# Shaping a minibinder against A-type ATP synthase subunit E

The surface covered by this binder, on A-type ATP synthase subunit E from Thermoplasmata, is mostly helical. It presents a long stretch of hydrophobic side chains interspersed with lysines and arginines. The binder is a three-helix protein of 63 residues.

Target sequence: MTVEKIINRIKRDASETVKQIIKEAEEKAKGIIEEAKEEARGEAKKIIEDGRKQAENIRRIHVSRANQDAQRRIMNIKEEFIERCFARAVEKLQNLSGDEYKKIVATLIEKARRTLDGDIIAYISRDEDEEILKNYDIPVKGRIEAIGGVILQSKDGSKRIDNTFEGVLSRRKPVIRTIIGKILFTGVE

Starting binder: SRRERRRRLAEEFIETFAEAVLELILAAFVDPDSLIDVFRRLRSRYPGPFDQALDVIPAFSSS

Structure prediction before any mutation:
């Protein structure tokens, strides 16, 4: 065995040891990289999932707001429709005349008499009202601008009832609107 | 135009129900306690809900 053969064996054994050290280091580095990749994939998945949940929450909020806006618009349209029905009905009320007008005004006078104490005076809106009031012995003290009906007042001025068509309609409009809304848009009751 | 046709349909519905509104107004003037009876009669004359009025009058439809 020559000295050269011994040196070559030592060099070969050292080379194999170096290869083994490098191989183990490469395996450890690969493990670190794979663990880092798996961690990064987990983080990315969490970010995507959180983003998807946030997008769904935002969508729910927008759908809720859109529904509320739509309901408000529908209510406004229903209110406008009812108001236009009222306006057309008031036009028809302006043309009310003859015995039907007299019956309505007489009834309003009778109701006011049950409420007012003592002697009563009246303000009229139409020439026909004077004849009606005569049947109740109520003096006419003046005239007013109205589409119909009368104002009734105690003689001492302490109490006044506006039984003009405008006055009565103004007081009853909320109840009438509720009924019209039920007939037009909800059906029963 | 489409808008003009929708407006004419809306006005036809308004005219149809203006007579019912007048009847309610006159009942409210004379005898407010009779409003329930007037309501029942009008409901019988106009059966079912008119939610479909919103579909026939496109101004009420959301885009």
């Amino acid at each position: 065995m020559t000295v050269e053969k011994i040196i070559n064996r030592i060099k070969r054994d050292a080379s194999e040891t170096v290869k083994q050290i490098i191989k183990e280091a490469e395996e450890k580095a690969k493990g670190i990289i794979e663990e880092a990749k798996e961690e990064a994939r987990g983080e990315a998945k969490k970010i995507i999932e959180d983003g998807r949940k946030q997008a769904e929450n935002i969508r729910r909020i927008h759908v809720s707001r859109a529904n509320q806006d739509a309901q408000r618009r529908i209510m406004n349209i229903k209110e406008e429709f009812i108001e236009r029905c009222f306006a057309r009905a008031v036009e028809k009320l302006q043309n009310l005349s003859g015995d039907e007008y007299k019956k309505i005004v007489a009834t309003l006078i009778e109701k006011a008499r049950r409420t007012l104490d003592g002697d009563i005076i009246a303000y009229i809106s139409r020439d026909e009202d004077e004849e009606i009031l005569k049947n109740y012995d109520i003096p006419v003290k003046g005239r007013i601008e109205a589409i119909g009906g009368v104002i009734l007042q105690s003689k001492d001025g302490s109490k006044r009832i506006d039984n003009t068509f405008e006055g009565v309609l103004s007081r009853r409009k909320p109840v009438i609107r509720t009924i019209i809304g039920k007939i037009l848009f909800t059906g029963v009751e | 135009s489409r808008r003009e046709r929708r407006r004419r349909l809306a006005e036809e519905f308004i005219e149809t129900f203006a007579e019912a509104v007048l009847e309610l107004i006159l009942a409210a003037f004379v005898d407010p306690d009779s409003l329930i009876d007037v309501f029942r009669r009008l409901r019988s004359r106009y059966p079912g809900p008119f939610d479909q009025a919103l579909d026939v009058i496109p101004a009420f439809s959301s885009s």

All structures and effects on binding are computed, and none has been tested by experiment. Each trial mutates the parent, meaning the best design so far, and is compared with it. Residues numbered up to 63 here belong to the binder, and higher numbers belong to the target.

## 1. E19R, L22E and R43H

Together, E19R, L22E and R43H come out behind in the prediction. In the parent, E19 on helix 1 forms a salt bridge with target K92, L22 lies against K92 and L93, and R43 has no stable partner. The variant cannot be placed reliably. Reversing one charge and putting another in a hydrophobic contact are both plausible causes.

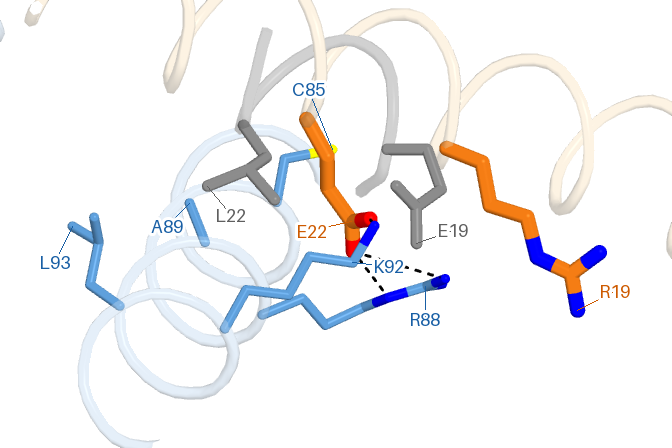
L22E and E19R near target K92 and L93, with old side chains gray, new ones orange and target residues blue. The close-ups each come from a single predicted structure, whose polar contacts are dashed; some don't hold up in repeat predictions, and the text doesn't count them.

## 2. L22A

The calculation disfavors L22A on its own. No dependable complex emerges once this leucine is shortened. Alanine suits a helix, so the likelier problem is that its methyl group cannot replace leucine against target L93 and the hydrocarbon stem of K92.

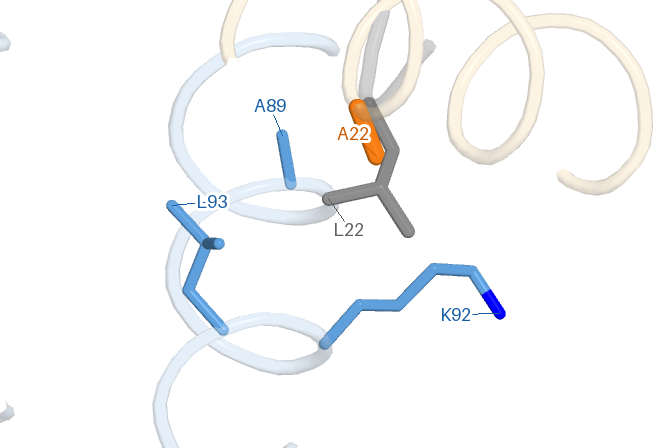
L22A beside target A89, K92 and L93.

## 3. I14D, F29M and F60V

The combination I14D, F29M and F60V is disfavored, and its placement is uncertain. In the parent, I14 touches target F81, R84 and C85, F60 touches I77, and F29 sits among L93, I104, F165, V168 and L169. Burying an aspartate or removing either ring could be costly, but their effects cannot be separated.

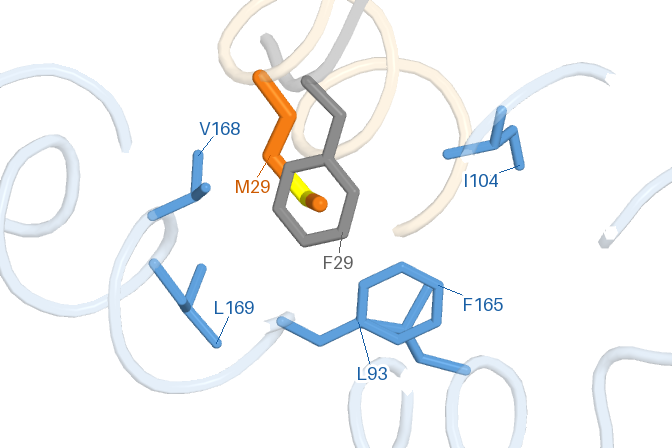
F29M among target L93, I104, F165, V168 and L169.

## 4. L35F, Y46F and A59E

With L35F, Y46F and A59E, the design falls behind in the prediction. F35 on helix 2 adds target V175 to its I179 contact, loop residue F46 settles against I183, and E59 pairs with R84. However, helix 1 loses contacts with target C85, F86 and L169, suggesting that local gains disturb packing elsewhere.

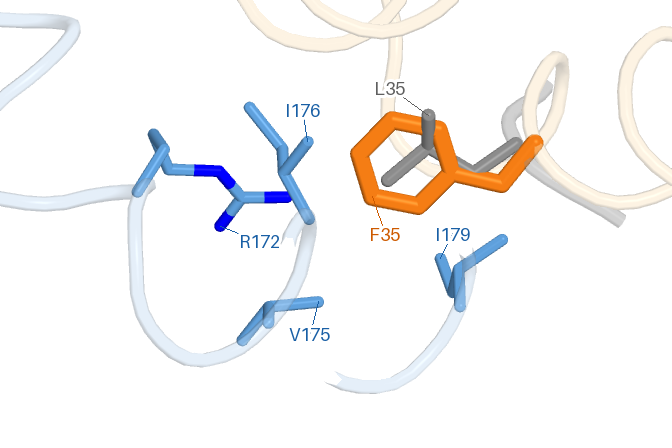
L35F near target V175 and I179.

## 5. D55E

D55E comes out ahead in the prediction and is carried forward. This helix 3 mutation lengthens the side chain while keeping its charge. Neither residue holds a stable contact with the target, so the contacts do not explain the gain.

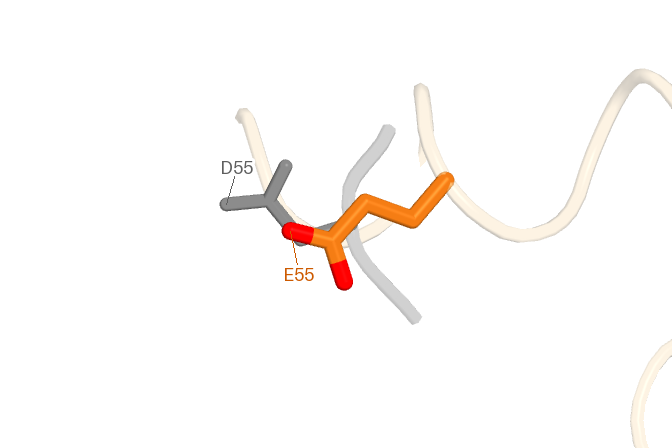
D55E, with the old binder superimposed on the new pose and no target residue near enough to draw.

## 6. L22S and I57S

The calculation strongly disfavors L22S with I57S. S22 touches target A89 and K92 but no longer L93, while S57 on helix 3 gives up I77 and F81. The binder shifts, and its E15 loses the salt bridge to K92. Small polar serines probably leave these hydrophobic patches poorly covered.

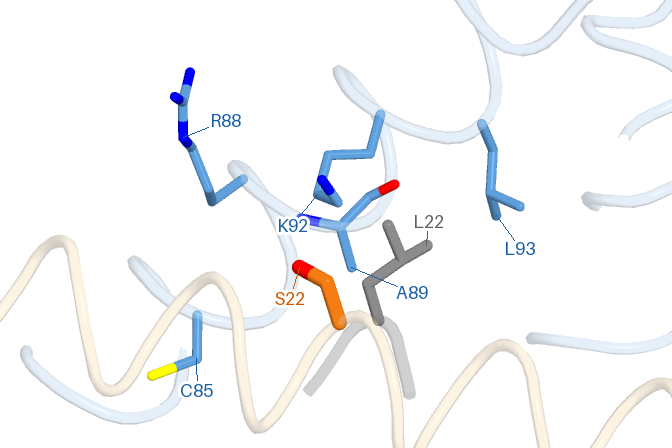
L22S near target A89, K92 and L93.

## 7. F29L and F60K

Pairing F29L with F60K puts the design behind in the prediction. L29 retains target I104, F165 and V168 but loses L93, L169 and the backbone hydrogen bond to K111. K60 loses the contact with R84, possibly through charge repulsion. Leucine appears too small for the ring's site, although either mutation could be responsible.

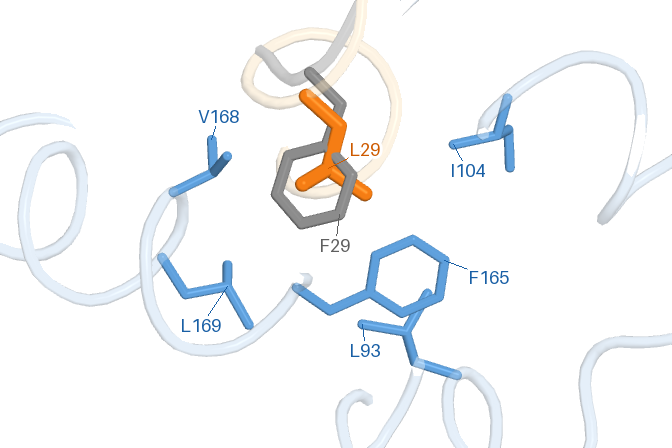
F29L among target L93, I104, F165, V168 and L169.

## 8. L22M, F39L and R43L

L22M, F39L and R43L together come out far behind, with no trustworthy model of the complex. Besides the L22 contacts, this puts at risk F39 against target I179, K182 and I183, and the hydrogen bonds that R43 now makes to K182 and T186. All the replacements are hydrophobic, so hydrophobicity alone seems insufficient.

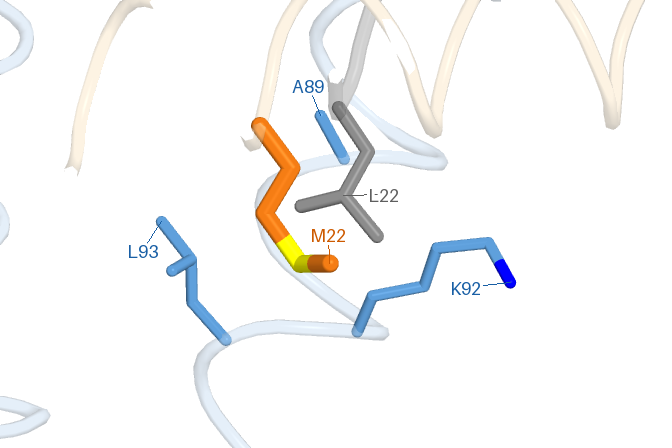
L22M beside target A89, K92 and L93.

## 9. R43E

R43E alone is disfavored by the calculation. Arginine on helix 2 donates hydrogen bonds to target T186 and the backbone of K182, whereas glutamate finds no lasting partner. Binder F39 also loses K182. A carboxylate cannot donate to backbone carbonyls, which may explain the result.

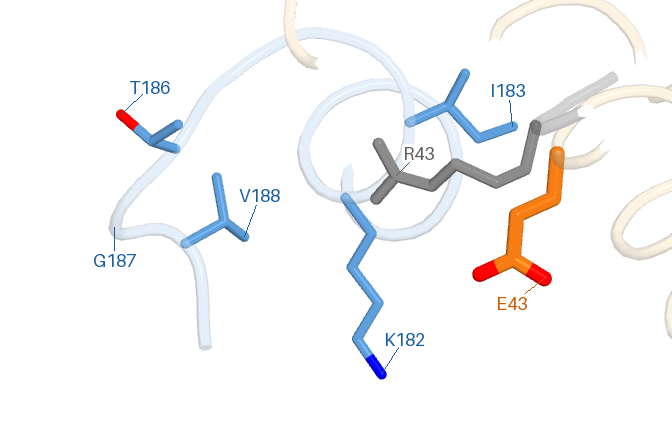
R43E near target K182, I183 and T186.

## 10. F13L, V30T and F39Q

The calculation favors F13L, V30T and F39Q, and all three enter the parent. L13 still touches target F81. T30, similar in shape to valine, keeps I104, T107 and the backbone hydrogen bond to K111. Q39 retains I179 but releases K182 and I183. Polar groups may suit these two positions, but no new contact accounts for the improvement.

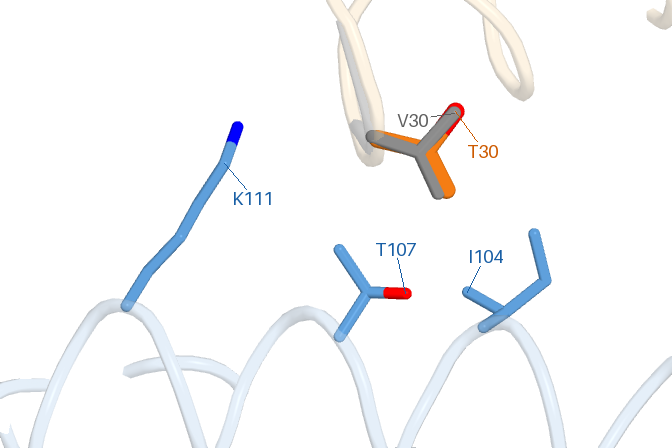
V30T beside target I104, T107 and K111.

## 11. I25M and F60L

I25M with F60L comes out ahead in the prediction and becomes the parent. Where I25 touches only target L169, M25 also reaches F86 and A89. L60 stays against R84. Methionine's longer, flexible chain plausibly fills the space between target helices better, though its contribution is not isolated.

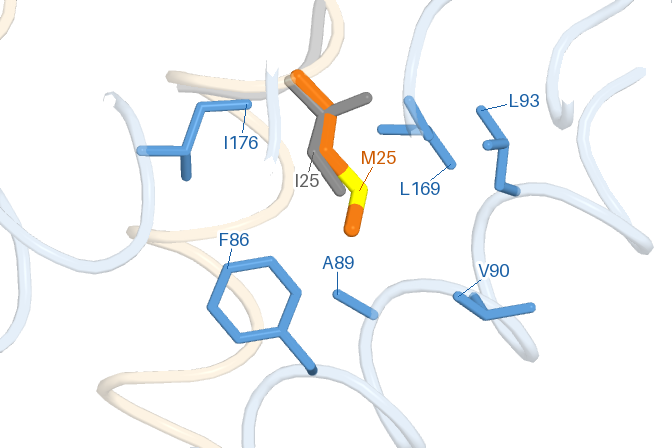
I25M among target F86, A89 and L169.

## 12. A18F and V21M

Combining A18F and V21M is strongly disfavored. In the parent, A18 faces target C85 and R88, and V21 fits against F86, A89 and I180. The variant has no reliable bound arrangement. These positions lie a helical turn apart, and enlarging both probably keeps helix 1 from approaching closely.

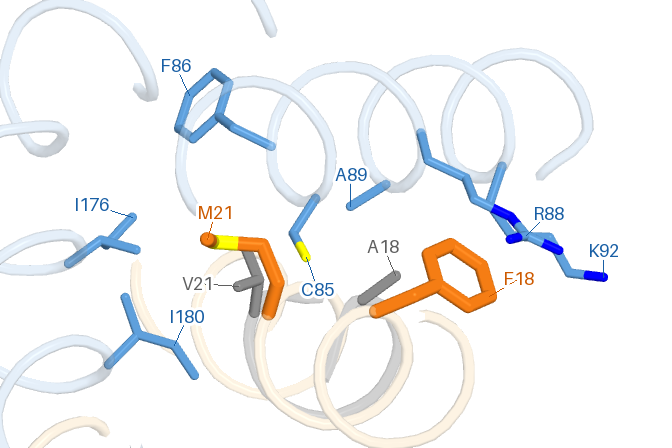
A18F and V21M near target C85, F86, R88, A89 and I180.

## 13. E15Q and L26M

E15Q and L26M leave the prediction about level, so the parent stays. Q15 trades salt bridges with target R88 and K92 for a hydrogen bond to R88, while M26 keeps I104 and adds E100. Binder E11 picks up a salt bridge to R88, perhaps compensating for the neutralized charge.

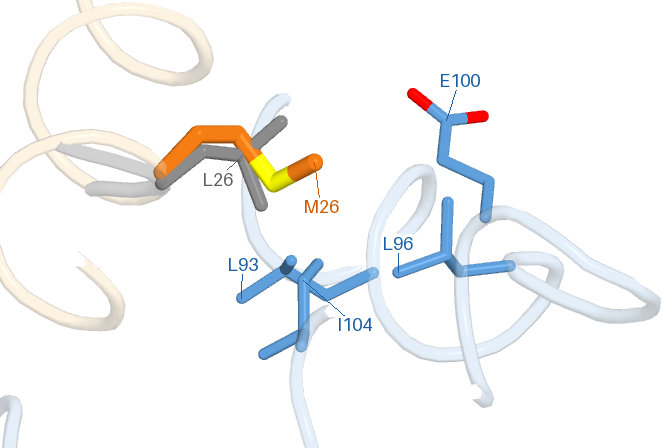
L26M near target E100 and I104.

## 14. F17I and L22K

The pair F17I and L22K comes out behind in the prediction. I17 keeps target L184 but exchanges F81 for C85. K22 remains against K92 and loses L93. Losing aromatic packing could matter, as could placing a positive charge beside a target lysine.

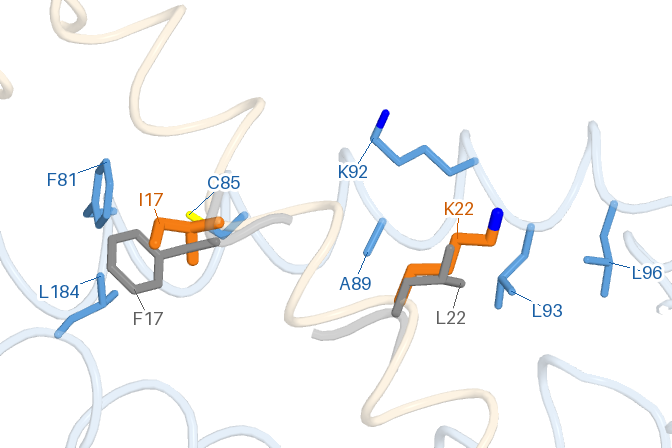
F17I and L22K near target F81, C85, K92, L93 and L184.

## 15. I14V and P58D

I14V and P58D are favored by the calculation, and both are kept. V14 retains target F81 and R84 while giving up C85. Unlike the proline, D58 engages the target, pairing with R73 and touching I77. Binder D51 gains a salt bridge to K78 and contact with F185, and P49 reaches T186. Adding a complementary charge and removing proline may help seat helix 3, though neither mutation is tested alone.

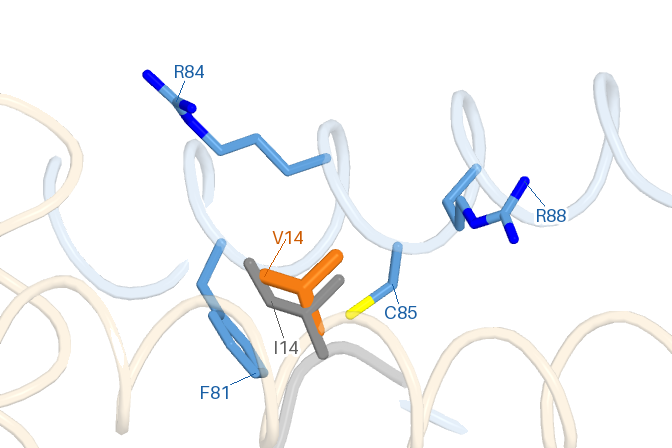
I14V beside target F81, R84, C85 and R88.

## 16. P49M

P49M falls behind in the prediction. The loop proline rests against target F185 and T186, whereas methionine only grazes L184. Farther away, binder A18 loses C85, and L24 loses I176 and I180. Proline's rigidity may hold the loop in a shape that supports the wider interface.

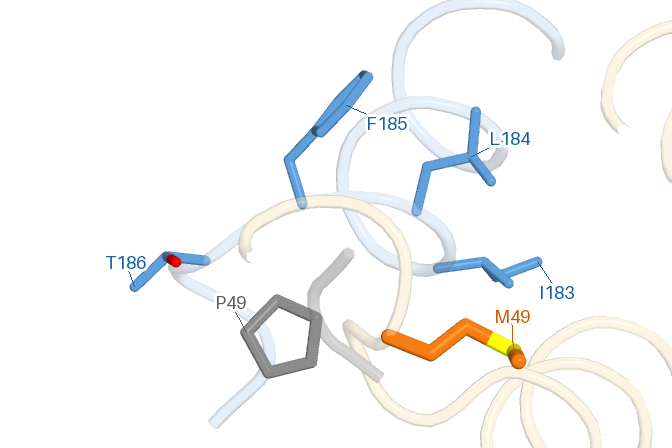
P49M near target L184, F185 and T186.

## 17. S44R and I57L

The calculation rates S44R with I57L about even with the parent, and neither is adopted. Position 44 has no steady partner before or after. L57 covers target F81 and F185 as isoleucine does, suggesting that either hydrophobic shape serves.

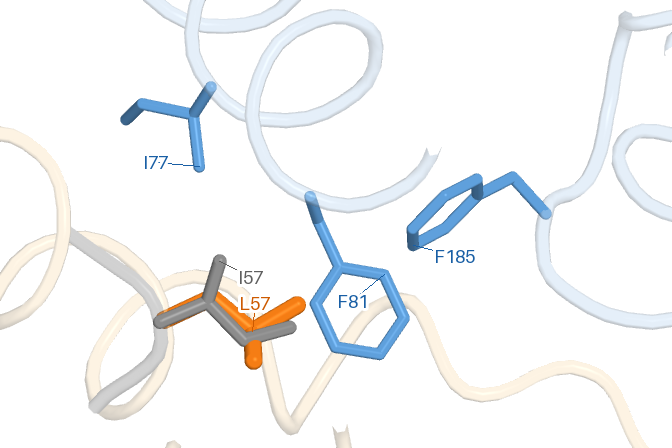
I57L beside target I77, F81 and F185.

## 18. E19K and L54F

E19K with L54F is disfavored by the calculation. K19 still touches target K92, but the salt bridge is gone. F54 meets I74 in place of K78 and F185, and binder D51 loses its packing against T186. Both like-charge repulsion and a poorly fitting ring could contribute.

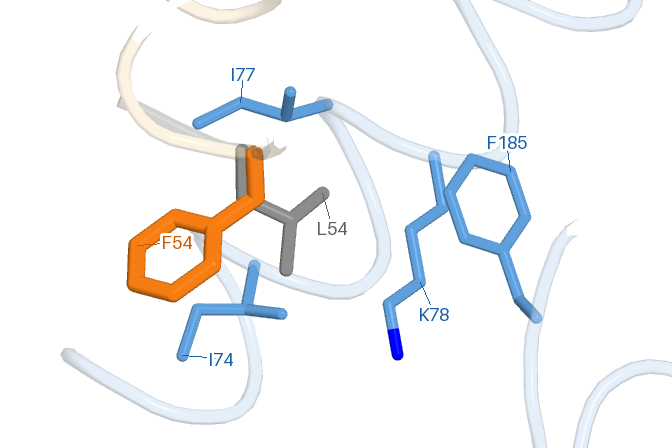
L54F near target I74, I77, K78 and F185.

## The resulting design

The best design overall comes from trial 15 and is far ahead of the start in the prediction. It carries F13L, I14V, I25M, V30T, F39Q, D55E, P58D and F60L.

Final binder: SRRERRRRLAEELVETFAEAVLELMLAAFTDPDSLIDVQRRLRSRYPGPFDQALEVIDALSSS

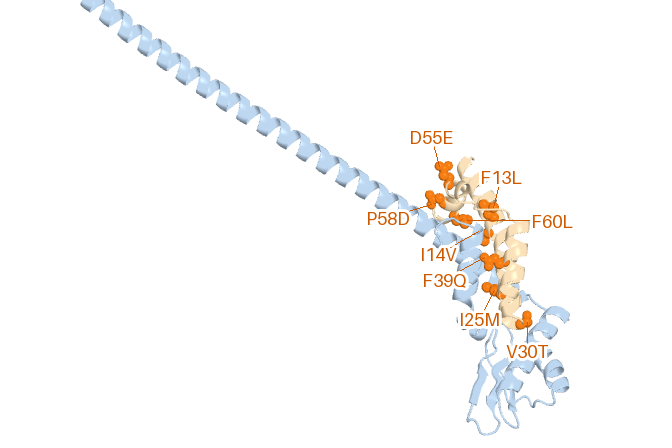
The final complex, with the target pale blue, the binder pale orange and side chains that differ from the start as orange spheres.

## What this target wants from a binder

The predictions favor a closely fitted hydrophobic face on helix 1: small residues at 18 and 21, leucine at 22, methionine at 25, and phenylalanine at 17 and 29. The evidence is most direct for L22, since alanine alone is disfavored and every other design replacing it also falls behind. The remaining preferences on this face are inferred from combined mutations.

Around that face, the favored design sets acidic side chains against the target's basic ones: E19 with K92, D51 with K78, and D58 with R73. The charge at binder position 15 appears more negotiable. Proline is preferred at loop position 49, and aliphatic residues at 54, 57 and 60 suit the target patch around K78, F81, R84 and F185.

The calculations argue against crowding positions 18 and 21, putting charges or serines in the hydrophobic contacts at 14, 22 and 57, making 19 positive, or making 43 acidic. Added contacts do not guarantee better predicted binding, so each should be weighed against the packing lost elsewhere.